Engineer: The target is RlpA, a bacterial endolytic transglycosylase that cuts cell wall peptidoglycan. The site is mostly loops, bordered by strand and helix residues.

The target sequence is: MQHIQKGLLLSLCLLLAACSSRYDESHGGSWRGYSETGYASYYADRYHGKKTASGERYRNNLNSAAHMELPFGSMVRVTNLANGKSVVVKVNDRGAFKNGRIIDLSKSAFSTIGNIREGIIKVKIEVL

The starting nanobody is: QVQLQESGGGLVQAGGSLRLSCAASGTTSSINMTGWYRQAPGKERELVASITSSGTIDYADSVKGRFTISRDNAKNTVYLQMNSLKPEDTAVYYCAVLLRGSSRPLSEDGYWGQGTQVTVSS

Folding the sequences together gives this model.
């Protein structure tokens, strides 16, 4: 009971603090410095040319990403934690993620920092 | 499964205001994002404004400062307040939502309203 309450309070505080410290109601709020660790995957080829949630078209060969919360247009450094390679992507889409996945990368962005055959890689993301 | 009911479109003079409503029903707790999109004749559909479940808001540059998106969670309704309307705002406006667990892109896995016409006369 006690550790469940403490865990729930800590989780709630982290979520609220993260939202408050990251969110700016002026429509371009400062997410600069936000970082998150989790898993990345990439878009299937069939999505090439399809409209994203921002209205931009997804392109296999451009460095873009889907994220659940970051404003469209956010520039994000994605680092593969296994090999230290990085790529910068523009957030132009939304995704529903589960199982620890926090970002989906364009095929070119994923290929820059990992092997397509891996399917999923562990990453740190940092908003620039 | 989500159903969307759009309302609030119509004819208005330039400089006027309209408020669009998008009322959602069904499994609304799984909504990840709600967006307003518009399509003018001969143009591609474009994002106007969106709001995520956590409250992140995005606006198209062409509407910043004139349009405001807001959400009433008790009514499961997202609003688009459109002020200082211009003839170039004339379009069919669509509400769309993305659910948790949906694949990408929104055009394939999003739930869309039927659209509401907004006409701004000079």
């Amino acid at each position: 009971m006690q550790h469940i309450q403490k865990g729930l309070l800590l989780s709630l505080c982290l979520l609220l603090a993260a939202c408050s410290s990251r969110y700016d109601e002026s429509h371009g709020g400062s997410w600069r410095g936000y970082s998150e660790t989790g898993y990345a995957s990439y878009y299937a080829d069939r999505y090439h040319g399809k409209k994203t949630a921002s209205g931009e078209r997804y392109r296999n060969n451009l460095n873009s990403a889907a994220h659940m919360e970051l404003p469209f247009g956010s520039m994000v450094r994605v680092t593969n934690l296994a090999n230290g390679k990085s790529v910068v992507v523009k957030v132009n889409d939304r995704g529903a993620f589960k199982n620890g996945r926090i970002i989906d990368l364009s095929k070119s962005a994923f290929s820059t920092i990992g092997n397509i055959r891996e399917g999923i890689i562990k990453v740190k993301i940092e908003v620039l | 499964q989500v159903q969307l009911q759009e309302s609030g479109g119509g004819l208005v003079q330039a400089g006027g205001s309209l408020r669009l409503s998008c009322a959602a029903s069904g499994t609304t707790s799984s909504i990840n994002m709600t967006g307003w999109y518009r399509q003018a004749p001969g143009k591609e559909r474009e994002l106007v404004a969106s709001i995520t479940s956590s409250g992140t808001i995005d606006y198209a540059d062409s509407v910043k400062g004139r349009f405001t998106i807001s959400r009433d969670n008790a009514k499961n309704t997202v609003y688009l307040q459109m002020n200082s309307l211009k003839p170039e705002d004339t379009a069919v406006y669509y509400c769309a939502v993305l659910l948790r667990g949906s694949s990408r892109p929104l055009s394939e896995d999003g739930y869309w309203g039927q659209g509401t016409q907004v006409t701004v006369s000079s």

Analyst: The site includes target K51 to S54, M68 to F72 and D93 to K98. Numbering runs sequentially along each chain, without an antibody scheme. All structures and outcomes here are computed predictions, untested by experiment. Each design is compared with its parent, the best so far.

Engineer: What does P105D do in the nanobody's CDR3?

Analyst: Predicted affinity decreases. The proline rests against target Y47, while the aspartate design has no reliable placement. Trading a rigid, nonpolar ring for a charge may cost both packing and loop shape. Proline stays.

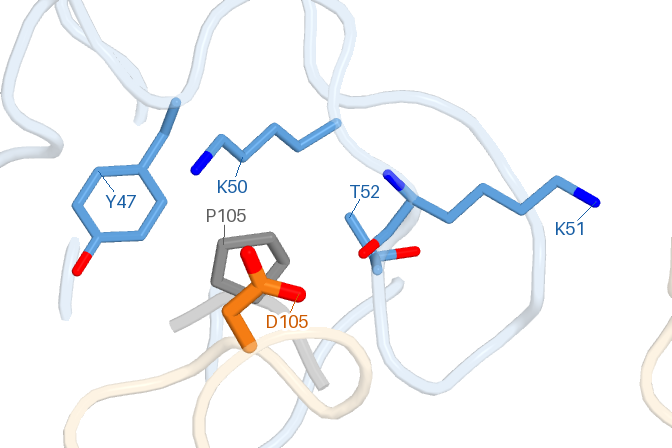
P105D near target Y47 and K50, with the old side chain gray, the new one orange and target residues blue. In every panel, a dashed line is a polar contact in that particular model; only those that persist from model to model count as bonds in the text.

Engineer: And G55P in CDR2 together with L106E in CDR3?

Analyst: The pair is predicted to bind more weakly and is dropped. Binder G55 has no steady contact, and L106 packs against target A53. With both replaced, the binding mode is uncertain. Either a constrained backbone or a charge beside alanine could be responsible.

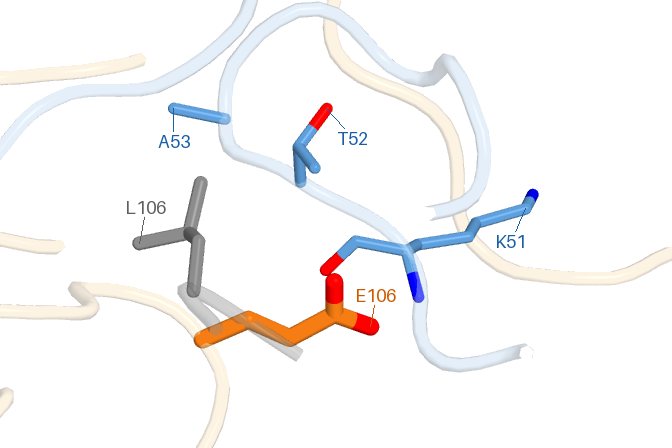
L106E beside target K51, T52 and A53.

Engineer: What about T56S in CDR2?

Analyst: Predicted affinity decreases, so threonine stays. It hydrogen-bonds to the backbone of target E69 and packs against E69 and P71. Serine keeps the hydroxyl, yet the complex becomes uncertain, suggesting that threonine's methyl group matters.

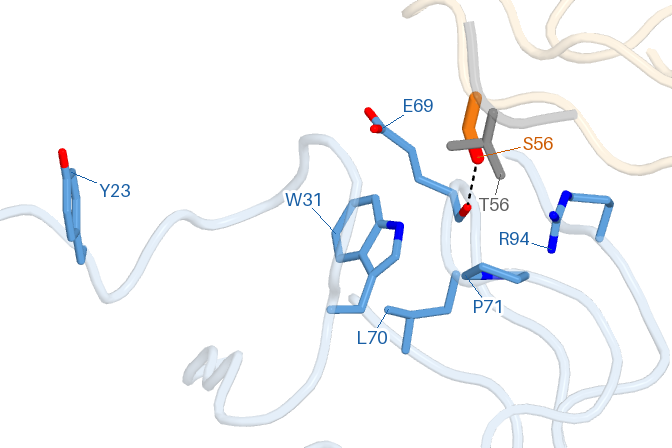
T56S near target E69, L70 and P71.

Engineer: How does S54G, also in CDR2, fare?

Analyst: It is predicted to bind much more tightly and becomes the parent. Serine only grazes target E69, whereas glycine's backbone hydrogen-bonds to it. Having no side chain probably lets the turn adopt a shape that suits this glutamate.

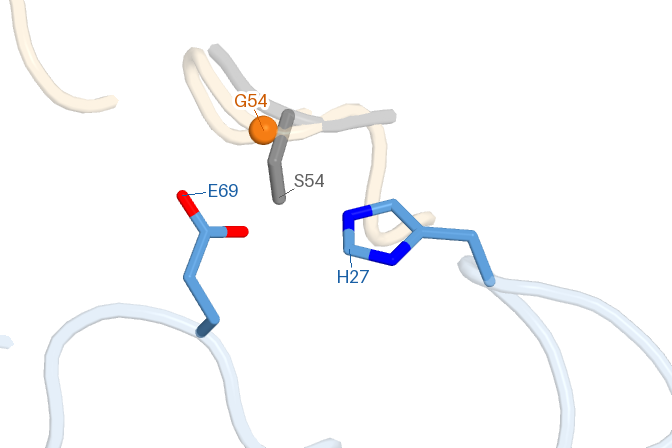
S54G beside target H27 and E69.

Engineer: What happens with T52K in the same loop?

Analyst: Predicted affinity decreases sharply, and the parent stands. The threonine hydrogen-bonds to target E69 and lies against target R94. With lysine, no dependable arrangement emerges. Although it could pair with the glutamate, it may be too long, or be repelled by the arginine.

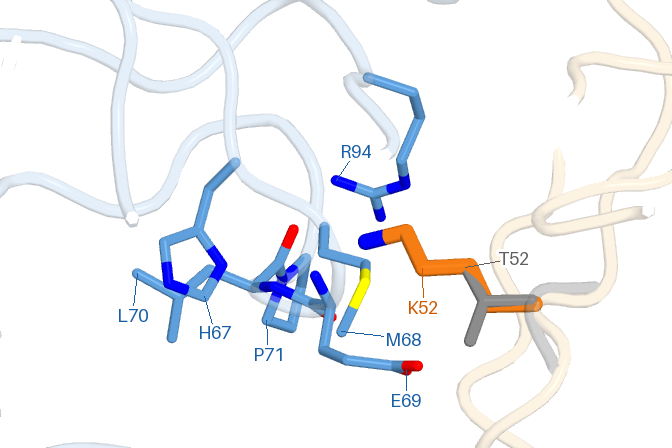
T52K laid onto the parent's pose, near target M68, E69 and R94.

Engineer: And G54E with D58P, both in CDR2?

Analyst: This design is predicted to bind much more weakly and is discarded. Binder G54 bonds to target E69, while D58 touches target P71 and F72, hydrogen-bonds to the F72 backbone and forms a salt bridge with target R94. The variant cannot be placed confidently. Proline cannot supply those polar contacts, but its effect is inseparable from the glutamate's.

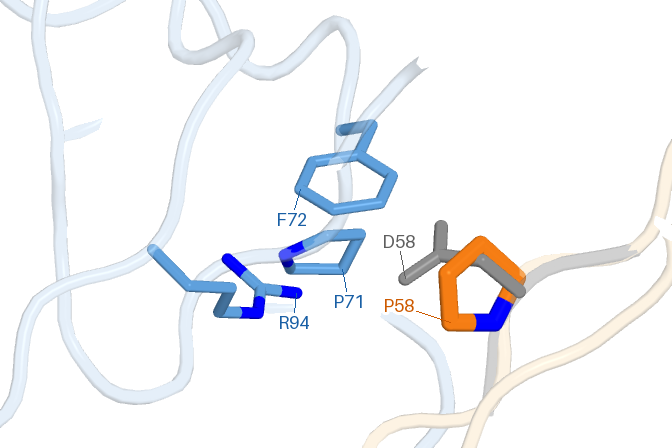
D58P laid onto the parent's pose, near target P71, F72 and R94.

Engineer: What does R104Y do in CDR3?

Analyst: Predicted affinity is about the same, so arginine stays. It packs against target Y43 and forms a salt bridge with target D104, but sits near the like-charged target R101. Tyrosine packs against target Y43 and D104, hydrogen-bonds to the latter, and adds a backbone bond to target Y47. Gains and losses may cancel.

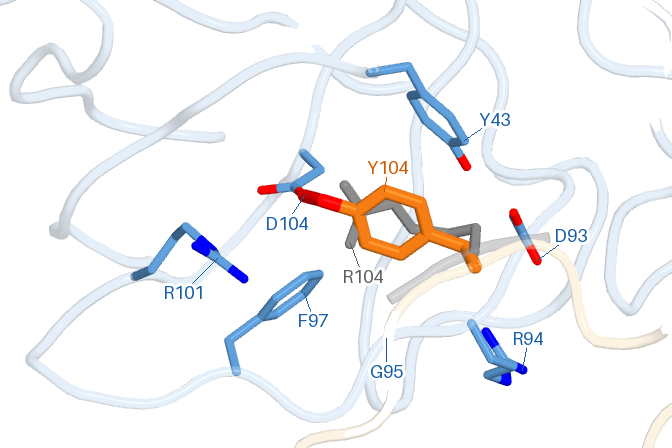
R104Y among target Y43, R101 and D104.

Engineer: And R100K, in that loop too?

Analyst: Predicted binding is essentially unchanged, and the replacement is not kept. Arginine brushes target A96 and lysine packs against it, but that closer contact, with the same charge, apparently adds little.

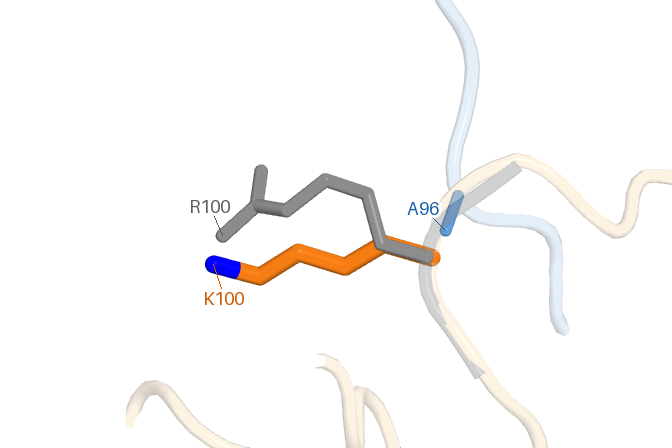
R100K beside target A96, with the old binder laid onto the new pose.

Engineer: What about G55E in CDR2?

Analyst: Predicted affinity holds level, and glycine remains. Either residue only skims target E69. Binder T56 loses its hydrogen bond to the E69 side chain, which suggests that this particular bond is dispensable.

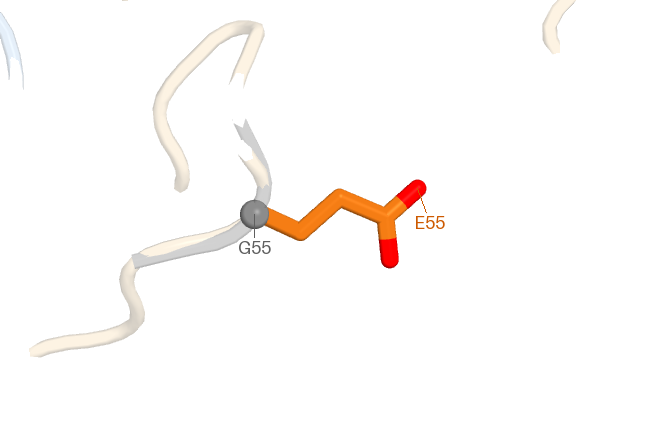
G55E, with no target residue close enough to be drawn.

Engineer: And T56I, next door?

Analyst: It is predicted to bind far more weakly and is set aside. In this parent, threonine hydrogen-bonds to both backbone and side chain of target E69 and packs against E69 and P71. Isoleucine leaves the docking uncertain, plausibly because it lacks the hydroxyl.

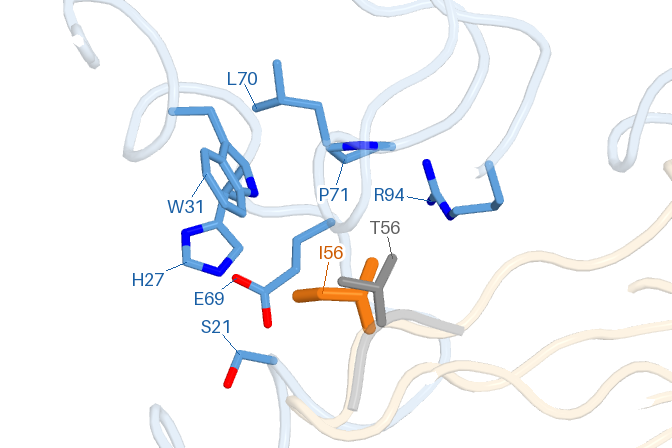
T56I near target E69, L70 and P71.

Engineer: How does S103A in CDR3 compare?

Analyst: There is no real change in predicted affinity, so serine stays. It scarcely reaches target R94, and alanine makes no consistent contact. The hydroxyl seems to contribute little here.

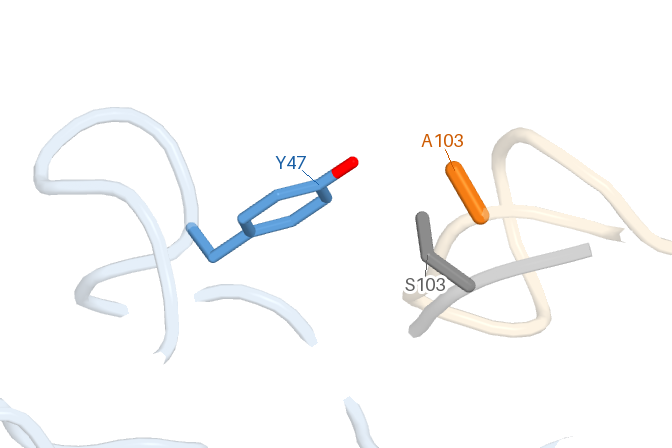
S103A with target Y47.

Engineer: What does G54T do in CDR2?

Analyst: Predicted affinity decreases greatly, and glycine is retained. Threonine packs against target E69 and hydrogen-bonds to it, but glycine's backbone bond is gone. The turn's geometry may matter more than added side-chain contact.

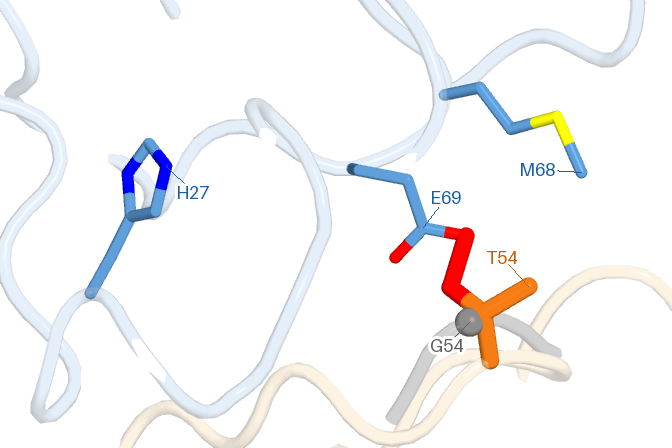
G54T near target H27, M68 and E69.

Engineer: And L98T in CDR3?

Analyst: The design is predicted to bind more weakly, so leucine stays. Leucine lies against target R94, which the shorter threonine hardly reaches. Arginine's hydrocarbon stem probably favors a longer, nonpolar neighbor.

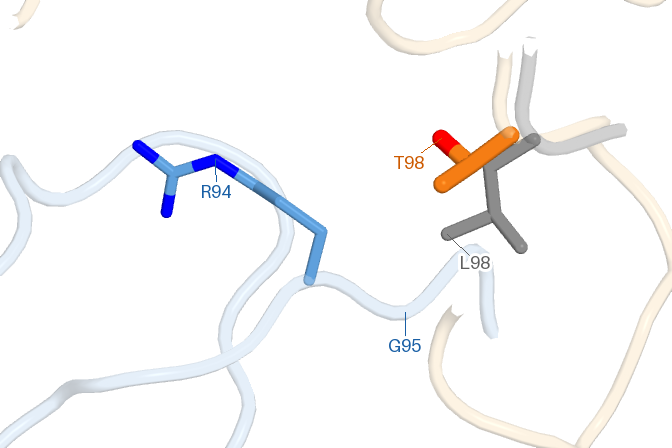
L98T beside target R94 and G95.

Engineer: What if G54T comes with D109Y in CDR3?

Analyst: Predicted affinity decreases steeply, and neither is kept. Threonine again trades the backbone bond to target E69 for side-chain contacts. Binder D109 has no steady partner, and tyrosine just brushes target R46 and Y47. Binder L98 gains packing against target G95, while binder T56 loses a bond to E69. Given its result alone, G54T could account for the decline.

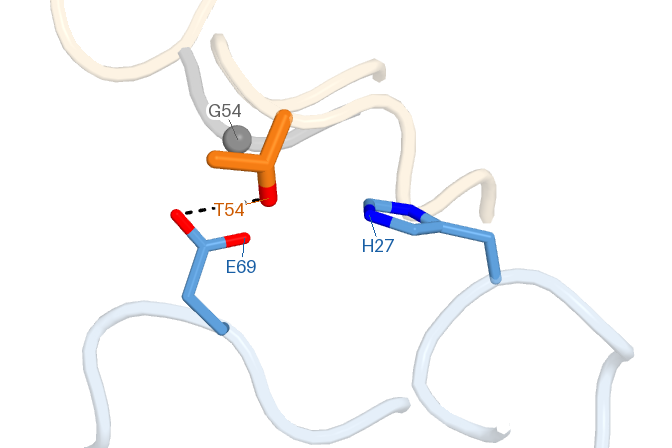
G54T beside target H27 and E69.

Engineer: What about T56V in CDR2?

Analyst: It is predicted to bind much more weakly, leaving the parent in place. Valine matches threonine's shape but cannot make its hydrogen bonds to target E69, and no convincing complex results. Taken with serine and isoleucine, this suggests the position needs both hydroxyl and methyl.

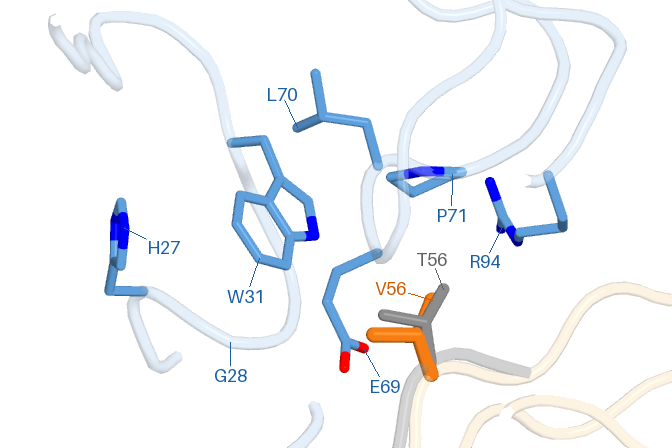
T56V near target E69, L70 and P71.

Engineer: And M33F in CDR1 with L106F in CDR3?

Analyst: Predicted affinity increases greatly, making this the parent. Binder F33 packs against target A53 and R94, as methionine does. L106 only grazes target K51, T52, A53 and D93, whereas F106 packs against A53 and forms a backbone-to-backbone hydrogen bond with R94. Binder L98 gains contact with target G95 and A96, though binder T56 loses its bond to the target E69 side chain. The rings may fill the interface better, but neither replacement can be credited alone.

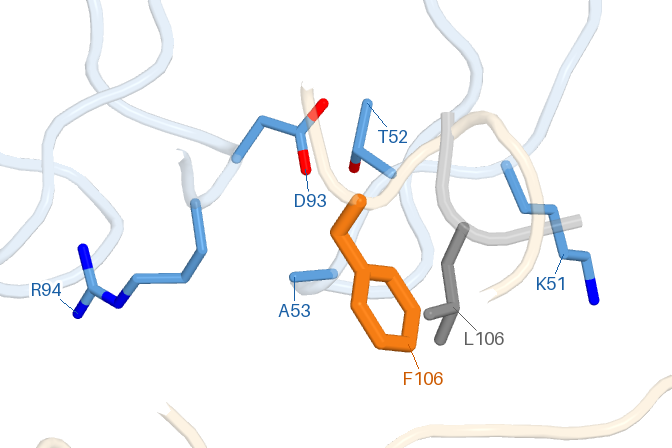
L106F near target A53, D93 and R94.

Engineer: What does S50V do in CDR2?

Analyst: It is predicted to bind far more weakly and is dropped. Serine only lightly touches target F72, and the valine design has no trustworthy placement. So slight a contact does not explain the loss.

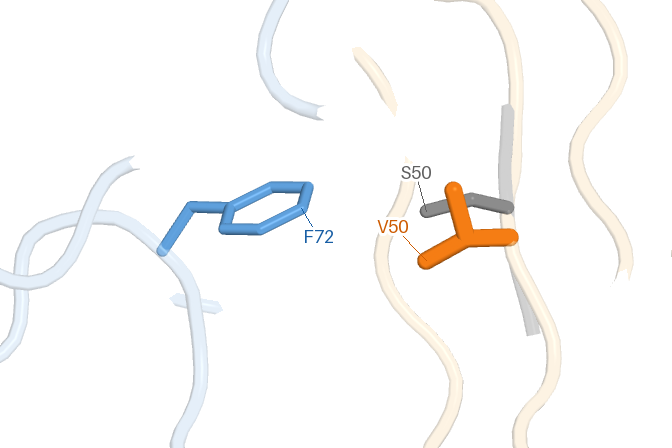
S50V beside target F72.

Engineer: And S103G in CDR3?

Analyst: This design is predicted to bind more tightly and is kept. Glycine preserves serine's backbone hydrogen bond to target R101 and adds one to the backbone of target A96. Binder D58 gains packing against target P71 and binder E108 a hydrogen bond to target Y47, while binder N32 loses contact with A96. Since alanine makes no difference in an earlier parent, backbone freedom is a likelier explanation than removal of the hydroxyl.

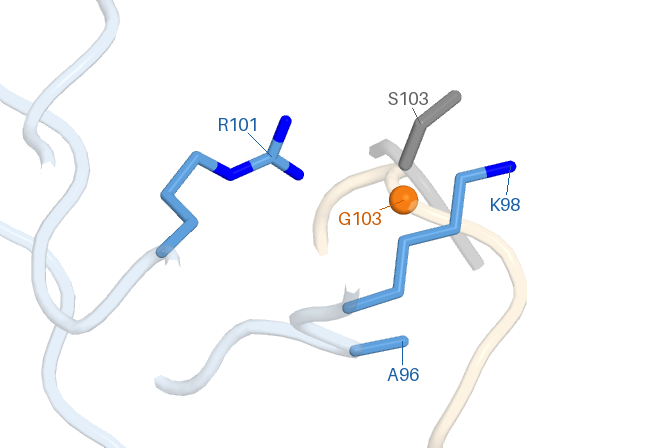
S103G near target A96, K98 and R101.

Engineer: Which design is best overall?

Analyst: The one carrying M33F, S54G, S103G and L106F. It is predicted to bind much more tightly than the start, with a confidently modelled interface.

Its sequence is: QVQLQESGGGLVQAGGSLRLSCAASGTTSSINFTGWYRQAPGKERELVASITSGGTIDYADSVKGRFTISRDNAKNTVYLQMNSLKPEDTAVYYCAVLLRGSGRPFSEDGYWGQGTQVTVSS

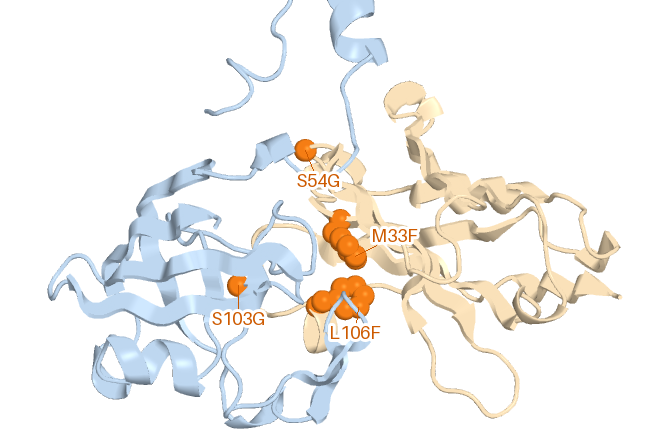
The final complex, with the target pale blue, the binder pale orange and side chains that differ from the start as orange spheres.

Engineer: What does this target want from a binder?

Analyst: The predictions favor large nonpolar side chains around target A53 and R94, supplied by binder L98 and the F33 and F106 pair. Around target E69, they favor threonine at binder 52 and 56, with binder D58 nearby pairing with target R94. Glycine at binder 54 and 103 appears to let the backbone bond to target E69 and A96, while binder P105 rests against target Y43 and Y47. The unvaried framework also makes contacts: Y37 with target A53, E44 with target K51 and R57, and L47 with target F72.

The replacements at binder 100 and 104 make little difference. The predictions argue against a side chain at binder 54, valine at 50, lysine at 52, losing either hydroxyl or methyl at 56, threonine at 98 and aspartate at 105.